The target is a Nudix hydrolase domain-containing protein from Actinomycetes. Its site combines a tryptophan-rich surface with a cluster of acidic side chains, bordered by loops.

Target sequence: MVSPHDRYPLLFAPQRWEWAGVDARFSVRPPEDRLVTNVHVVGFAGDEVVLCRDGRDVWFLPGGTREPGETVSECAARELHEEAGAVLRGPLYVIGAHHAVSDRPAPYRPHQPHPEMAWLWCYAEVSVERPPANPDDGETVLEVRAHPLDEARRLLLTDAPWYPELVSLAAAQRATNTAPPL

The starting binder is a nanobody: QVQLQESGGGLVQAGGSLRLSCAASGRTKRLAIMGWYRQAPGKEREFVATIFIGGGTNYADSVKGRFTISRDNAKNTVYLQMNSLKPEDTAVYYCAANRNYHPRMPGNFRFFPYWGQGTQVTVSS

Predicted starting complex, target first:
């Protein structure tokens, strides 16, 4: 009888992202499509999780900002290809989203929803097939590697303390087939 | 690539003022967000202020009304005007930047791929 909030207290805790002027809260309920501005993926290659490493020796999950006219699925596939050299090997499943509310008077990009937006987390089966594309408008990815779940959680701890909980939630949803398809 | 260099730190009496500068070089015309963070000894790095290329600003509550962030896009430089300084403002101040509007990693400081080496600000009583 352990709720997700009790099992993943850091993930579900309210957050303030001061650099952007937003308050964010995670929920497992899929957000409305029109609110989704960012898509990130926990990519499973077999029993391992695909992570990307940047030039600061920081490991992160592939993802990024949704482009105008792009579906969520197209965004996820593009980001997997660009940052991880990875392709989808099945459906995307919704882990949840950070629902964000901005206290700014206008969006930081003209066509994004405002004041509400959602930063979507999905998981999927993937395969890594080539090096990252490293487009000019993104952060440079130096390495892509699939890691056992425990190692992925450890490597992600340095970025944000809730990231290991997100990956654990994705793995639990995958094992029980309880996440809704995108 | 983007390189960031801070300047303008130093020792100042409580109640005084300092102006920090951060000059960006390299591929600077695409710096969507620039900002300032600080780190006191034994503490975690903390947010101070950000400024978007369009001019929108955000401030930590502890500095609102005392600090003003601005940028000169022609000089590729961001400034932090610090007034009414307190001993609690003593820290190394770091400039940060991101070239893109693509936040790949939600988090307070991992969002910024580019950082300067820092400049010391010491506020004496």
């Amino acid at each position: 009888m352990v709720s997700p909030h009790d099992r993943y207290p850091l993930l579900f805790a309210p957050q303030r992202w001061e650099w952007a002027g937003v308050d964010a809260r995670f929920s497992v309920r899929p957000p409305e499509d029109r609110l989704v501005t960012n898509v990130h993926v926990v990519g499973f290659a077999g029993d391992e999780v695909v992570l990307c490493r940047d030039g600061r020796d920081v490991w992160f999950l592939p993802g990024g900002t949704r482009e105008p006219g792009e579906t969520v699925s197209e965004c996820a596939a593009r980001e997997l290809h660009e940052e991880a050299g990875a392709v989808l090997r099945g459906p995307l499943y919704v882990i949840g989203a950070h629902h964000a509310v901005s206290d700014r008077p206008a969006p930081y990009r003209p066509h994004q929803p405002h004041p509400e937006m959602a930063w979507l987390w999905c998981y999927a089966e993937v395969s890594v097939e080539r090096p990252p594309a490293n487009p000019d408008d993104g952060e440079t990815v130096l390495e892509v590697r699939a890691h056992p779940l425990d190692e992925a959680r450890r490597l992600l701890l340095t970025d944000a303390p809730w990231y290991p909980e997100l990956v654990s939630l994705a793995a639990a949803q995958r094992a029980t087939n309880t996440a809704p398809p995108l | 690539q983007v390189q960031l260099q801070e300047s303008g730190g130093g020792l100042v009496q409580a109640g005084g003022s300092l102006r920090l500068s951060c000059a960006a070089s390299g591929r600077t015309k695409r710096l969507a967000i620039m900002g300032w963070y600080r780190q006191a000894p034994g503490k975690e790095r903390e947010f101070v202020a950000t400024i978007f290329i369009g001019g929108g600003t955000n401030y930590a509550d502890s500095v609102k009304g005392r600090f003003t962030i601005s940028r000169d896009n022609a000089k590729n430089t961001v400034y932090l005007q610090m007034n009414s300084l307190k001993p609690e403002d003593t820290a190394v101040y770091y400039c940060a930047a991101n070239r893109n509007y693509h936040p790949r990693m939600p988090g307070n400081f991992r969002f910024f791929p580019y950082w300067g080496q820092g400049t010391q600000v010491t506020v004496s009583s």

Numbering runs sequentially along each chain, not by an antibody scheme. All structures and outcomes here come from computation, not experiment. Each trial changes the best binder so far, called the reference, and the contact partners named are always target residues.

## Trial 1: R104K and F111L

In the binder's CDR3 loop, R104 lies against F60 and E83 and forms a salt bridge with E139, while F111 rests on W19. Once R104K and F111L are made, the binder is predicted to hold the target more loosely. No reliable placement emerges, so contacts cannot show which change is responsible.

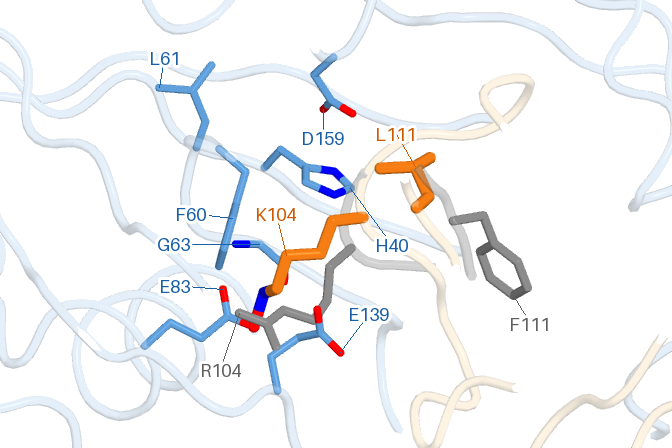
R104K and F111L near target F60, E83 and E139, with old side chains gray, new ones orange and target residues blue. These views use one predicted model apiece and draw its polar contacts as dashes; a bond that most other predictions lack is treated as absent in the text.

## Trial 2: N58K and N108L

Binder N58, in CDR2, hydrogen-bonds to the W19 backbone and touches A20; N108, in CDR3, grazes E18 and W19. With N58K and N108L, predicted binding goes down. The variant's position is uncertain, but lysine may be unable to replace the backbone bond.

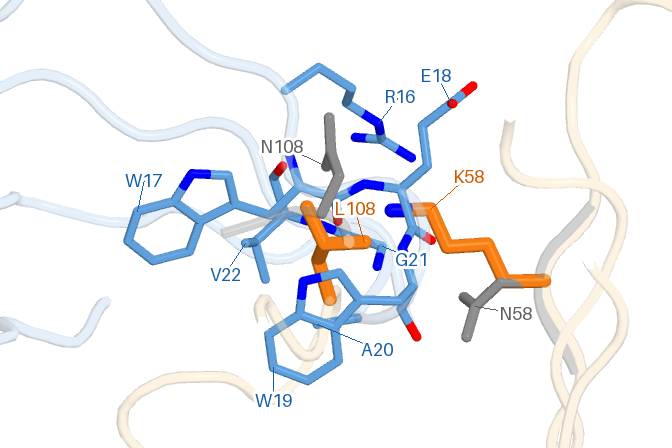
N58K and N108L, laid onto the earlier pose, near target E18, W19 and A20.

## Trial 3: N108S

Binder N108, with its faint contacts to E18 and W19, now changes alone. When N108S is modeled, the complex is greatly stabilized, and the variant becomes the reference. S108 hydrogen-bonds to D159, and binder I33 and F52 gain contact with W19. The smaller polar side chain probably lets the binder settle closer.

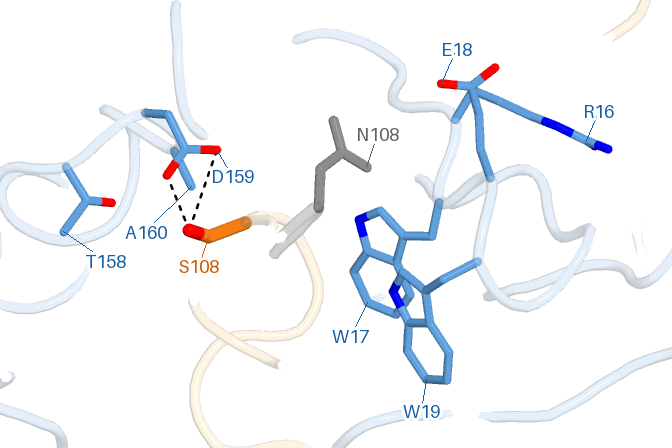
N108S near target E18, W19 and D159.

## Trial 4: G56I and F111I

G56, in CDR2, scarcely reaches target R104, and binder F111 rests on W19. By the model's reckoning, the G56I and F111I variant is a stronger binder than the reference, and both changes carry forward. I56 lies against target R104 and P105, while I111 keeps the W19 contact. Added nonpolar surface at 56 may help, though neither change is tested alone.

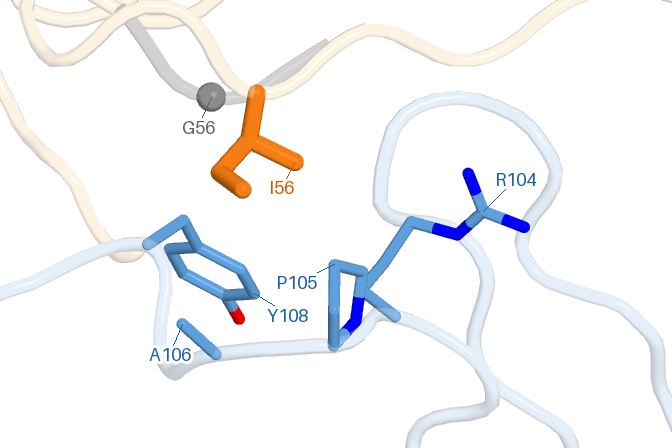
G56I near target R104, P105 and Y108.

## Trial 5: R30S

R30, in CDR1, has no lasting contact with the target. The R30S variant is predicted to bind about as tightly as the reference, which stays. Serine finds no steady partner either, suggesting that this position contributes little here.

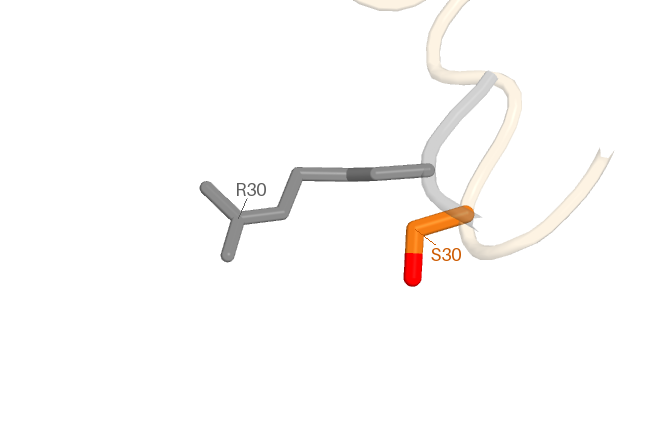
R30S, with no target residue close enough to draw.

## Trial 6: R104A and M105L

Binder R104 forms a salt bridge with E83 and contacts F60 and E139; M105 touches F60, T158 and Y163. Once R104A and M105L are introduced, the binder is expected to bind more loosely. It shifts, bringing A104 against W17 and W162 and leaving L105 with Y163. Losing a positive charge among acidic residues is a plausible cause, although leucine may contribute.

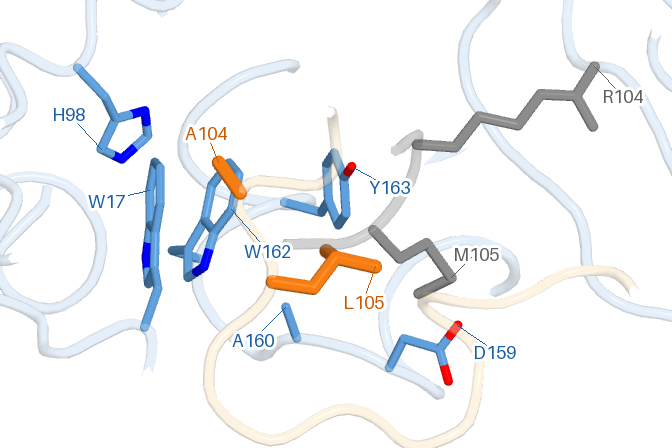
R104A and M105L near target W17, W162 and Y163, with the old binder laid onto the new pose.

## Trial 7: R99Y, Y101F and F112M

In CDR3, R99 pairs with E139 and bonds to the D136 and G138 backbones. Y101 touches target Y108 and R109, and F112 contacts W19 and R56. With R99Y, Y101F and F112M, computed binding falls. Y99 lies along D137 to E139, F101 adds Q112, and M112 only brushes R56. The new packing apparently fails to repay the lost polar bonds and W19 contact.

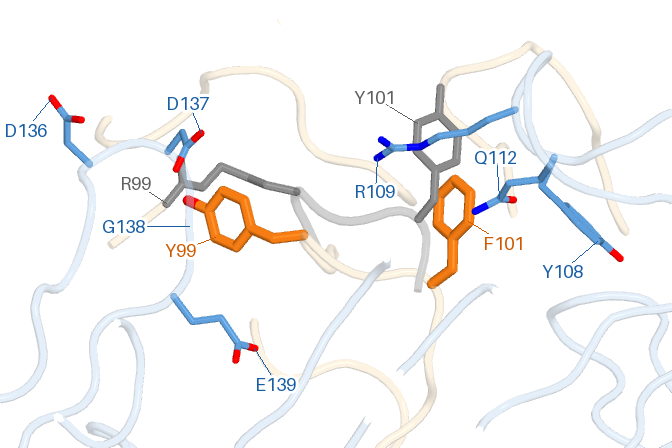
Y101F and R99Y near target Y108, R109 and E139.

## Trial 8: R99T, N100R and Y101R

Binder R99 holds the loop from D136 to E139, N100 grazes E139, and Y101 rests on target Y108 and R109. When R99T, N100R and Y101R are modeled, the complex is about as stable as before, and the reference stays. T99 hydrogen-bonds to E139, R100 touches D137, and R101 just reaches T65. Gains and losses seem to cancel.

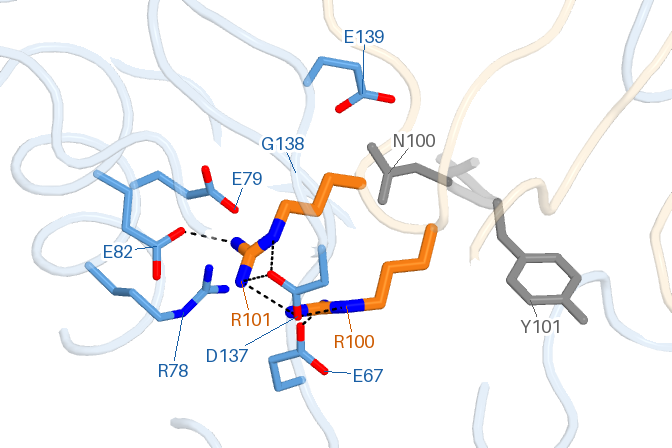
N100R and Y101R near target E67, D137 and E139.

## Trial 9: R99T, Y101R and R110H

Binder R99 and Y101 start from those same contacts, and R110 lies against V58 and T158. The model makes the R99T, Y101R and R110H variant a stronger binder, and it becomes the reference. T99 bonds to E139, H110 keeps the old packing, and R101 forms salt bridges with E67, E82 and D137, despite the nearby positive charge of target R78. Charge pairing probably helps, but trial 8 has T99 and R101 without these bridges, so the benefit seems to depend on binder position 100, 110 or both.

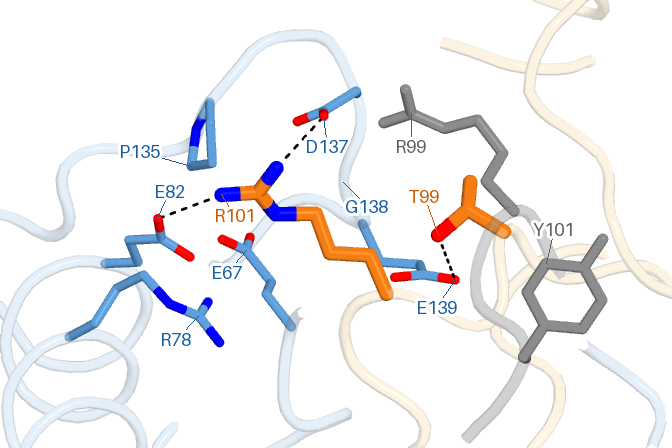
Y101R and R99T near target E67, E82, D137 and E139, with the old binder laid onto the new pose.

## Trial 10: I56S, N58D and H110W

Binder I56 touches target R104, A106 and Y108. N58 hydrogen-bonds to target W19, G21, R104 and Y108, and H110 meets V58 and T158. The I56S, N58D and H110W variant is predicted to bind far less tightly than the reference. It has no dependable placement. Possibly serine gives up packing, while aspartate cannot donate hydrogen bonds as asparagine does.

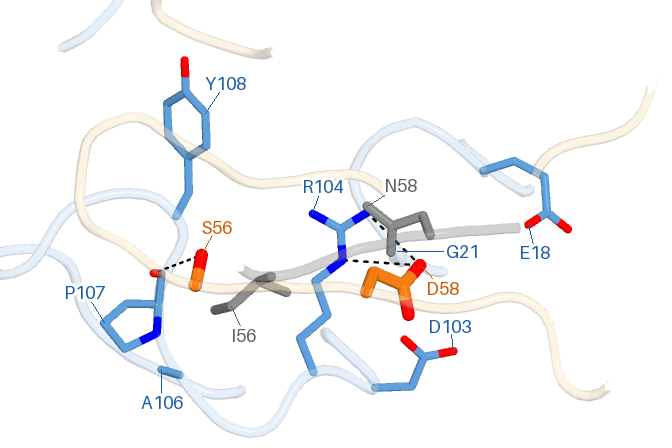
N58D and I56S near target G21, R104 and Y108.

## Trial 11: F52H and P106G

F52, in CDR2, contacts W19, A20 and Y108, while P106, in CDR3, nestles among W17, W119 and W121. Once F52H and P106G are made, the modeled binder holds much more loosely. Its position is unresolved, but both changes reduce nonpolar surface facing aromatic rings, and glycine may also slacken the loop.

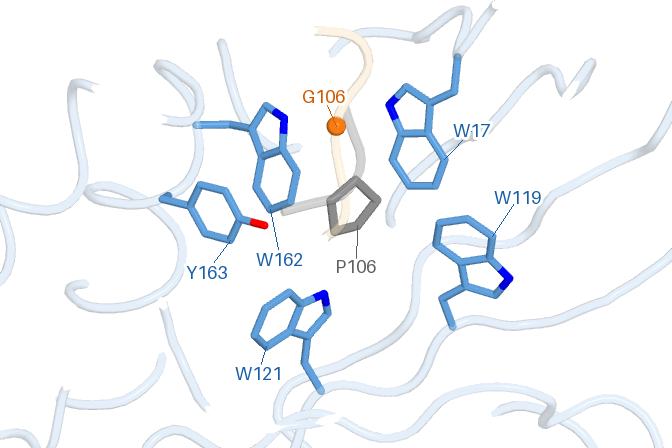
P106G near target W17, W119 and W121.

## Trial 12: I111Y

Binder I111 rests on W19. With I111Y, predicted binding drops sharply. Tyrosine touches both W19 and W119, but binder N58 loses its bond to Y108, and T99 its bonds to E139. Since phenylalanine fits here in earlier designs, the hydroxyl or the altered surroundings may be what makes this ring disruptive.

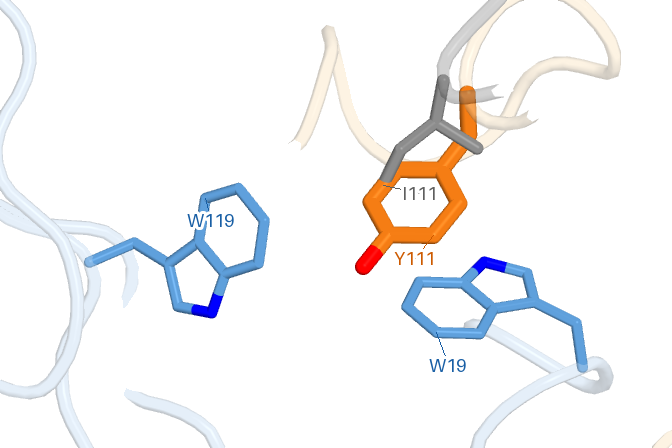
I111Y near target W19 and W119.

## Trial 13: G107P

G107, in CDR3, lightly brushes Q15, W17, W19, D159 and A160. When G107P is modeled, the complex is greatly destabilized. Proline grazes only A160, and binder N58 and T99 lose hydrogen bonds. Its ring probably forbids a backbone shape that glycine allows.

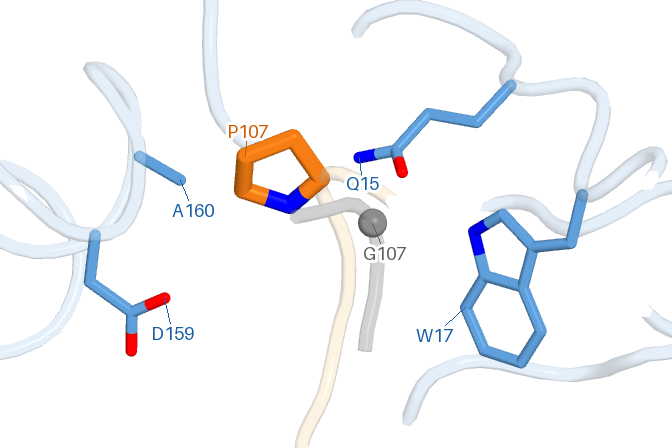
G107P near target W17, D159 and A160.

## Trial 14: F52T, N58V and H102Q

Binder F52 and N58 both engage W19, A20 and Y108, while H102, in CDR3, hydrogen-bonds to E79, E82 and E139. By the model's estimate, the F52T, N58V and H102Q variant is a far weaker binder than the reference. No trustworthy arrangement results, so lost aromatic packing and disrupted hydrogen bonds remain only possible explanations.

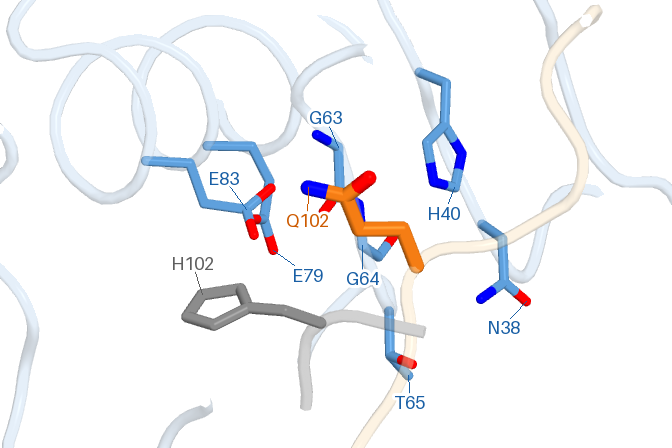
H102Q, laid onto the earlier pose, near target T65, E79 and E83.

## Trial 15: F109H

F109, in CDR3, lies against D159 and bonds to it through the binder's backbone. The F109H variant is expected to bind much less tightly than the reference. Histidine keeps these contacts and adds a backbone bond, while binder N58 and T99 lose hydrogen bonds. The local contacts do not explain the drop.

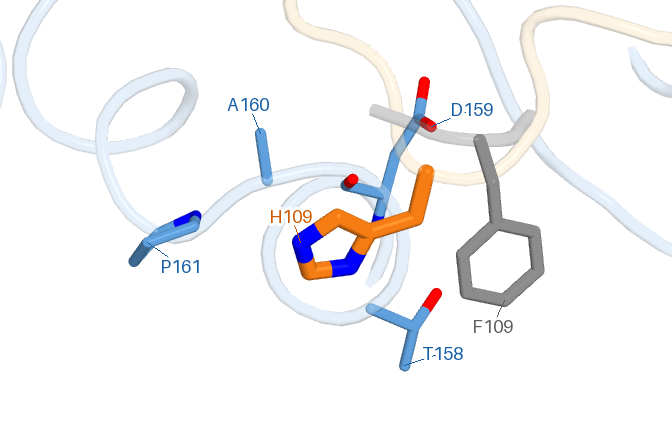
F109H near target T158, D159 and A160.

## Trial 16: F52W, N58K and T99K

Binder F52 and N58 contact W19, A20 and Y108, and T99 bonds to E139. Once F52W, N58K and T99K are introduced, the predicted hold is far looser. The variant cannot be placed reliably, and its larger side chains may crowd the interface. As in trial 2, the effect of N58K is not isolated.

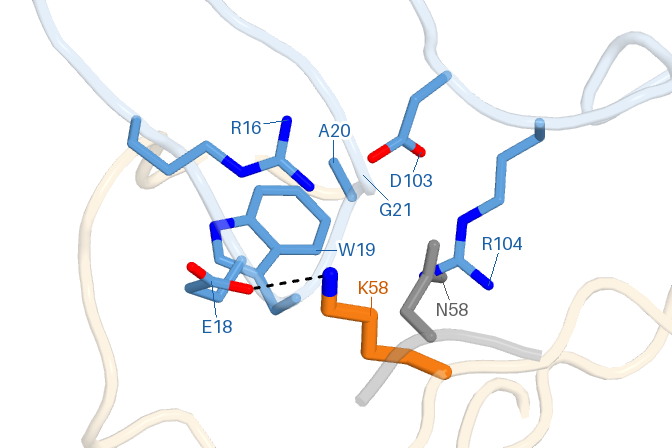
N58K near target W19, G21 and R104.

## Trial 17: I56M, R101I and R104N

Binder I56 touches target R104, A106 and Y108. Binder R101 pairs with E67, E82 and D137, and binder R104 with D54 and E83. With I56M, R101I and R104N, computed binding falls steeply. M56 keeps most of its packing, I101 moves to target Y108 and R109, and N104 hydrogen-bonds to H40 and E83. Losing both arginines' salt bridges is the likeliest cause.

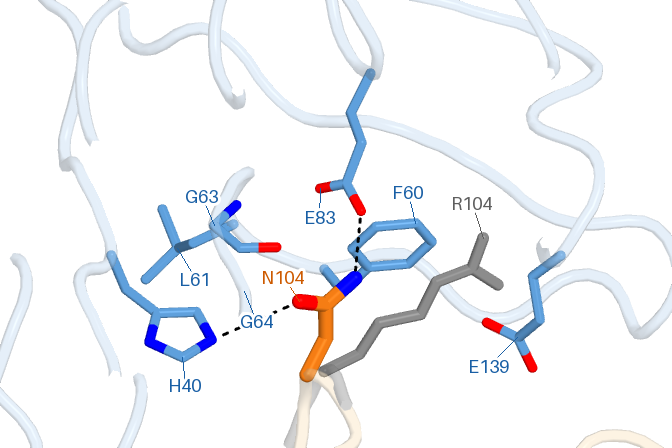
R104N near target H40, F60 and E83.

## What the target favors

The best design is the trial 9 variant, predicted to bind far better than the start. It carries G56I, R99T, Y101R, N108S, R110H and F111I.

Final sequence: QVQLQESGGGLVQAGGSLRLSCAASGRTKRLAIMGWYRQAPGKEREFVATIFIGGITNYADSVKGRFTISRDNAKNTVYLQMNSLKPEDTAVYYCAANTNRHPRMPGSFHIFPYWGQGTQVTVSS

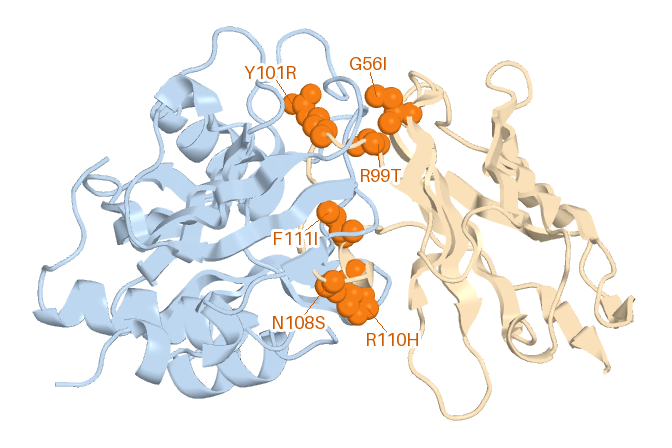
The final complex, with the target pale blue, the binder pale orange and side chains that differ from the start as orange spheres.

The predictions favor a CDR3 that serves both chemistries of the site. Toward the target's acidic residues, it presents arginines at 101 and 104, histidine at 102, and small hydroxyl side chains at 99 and 108. Among the retained changes, only N108S shows its benefit in isolation.

Toward the target's tryptophans, the predictions favor nonpolar binder residues: P106 among W17, W119 and W121, and F52, I111 and F112 around W19. In CDR2, I56 adds packing and N58 supplies hydrogen bonds.

The clearest things to avoid in the binder are proline at 107, histidine at 109 and tyrosine at 111, each of which alone greatly weakens predicted binding and disturbs distant bonds. Combined changes also argue, less directly, against replacing binder F52, N58 or R104.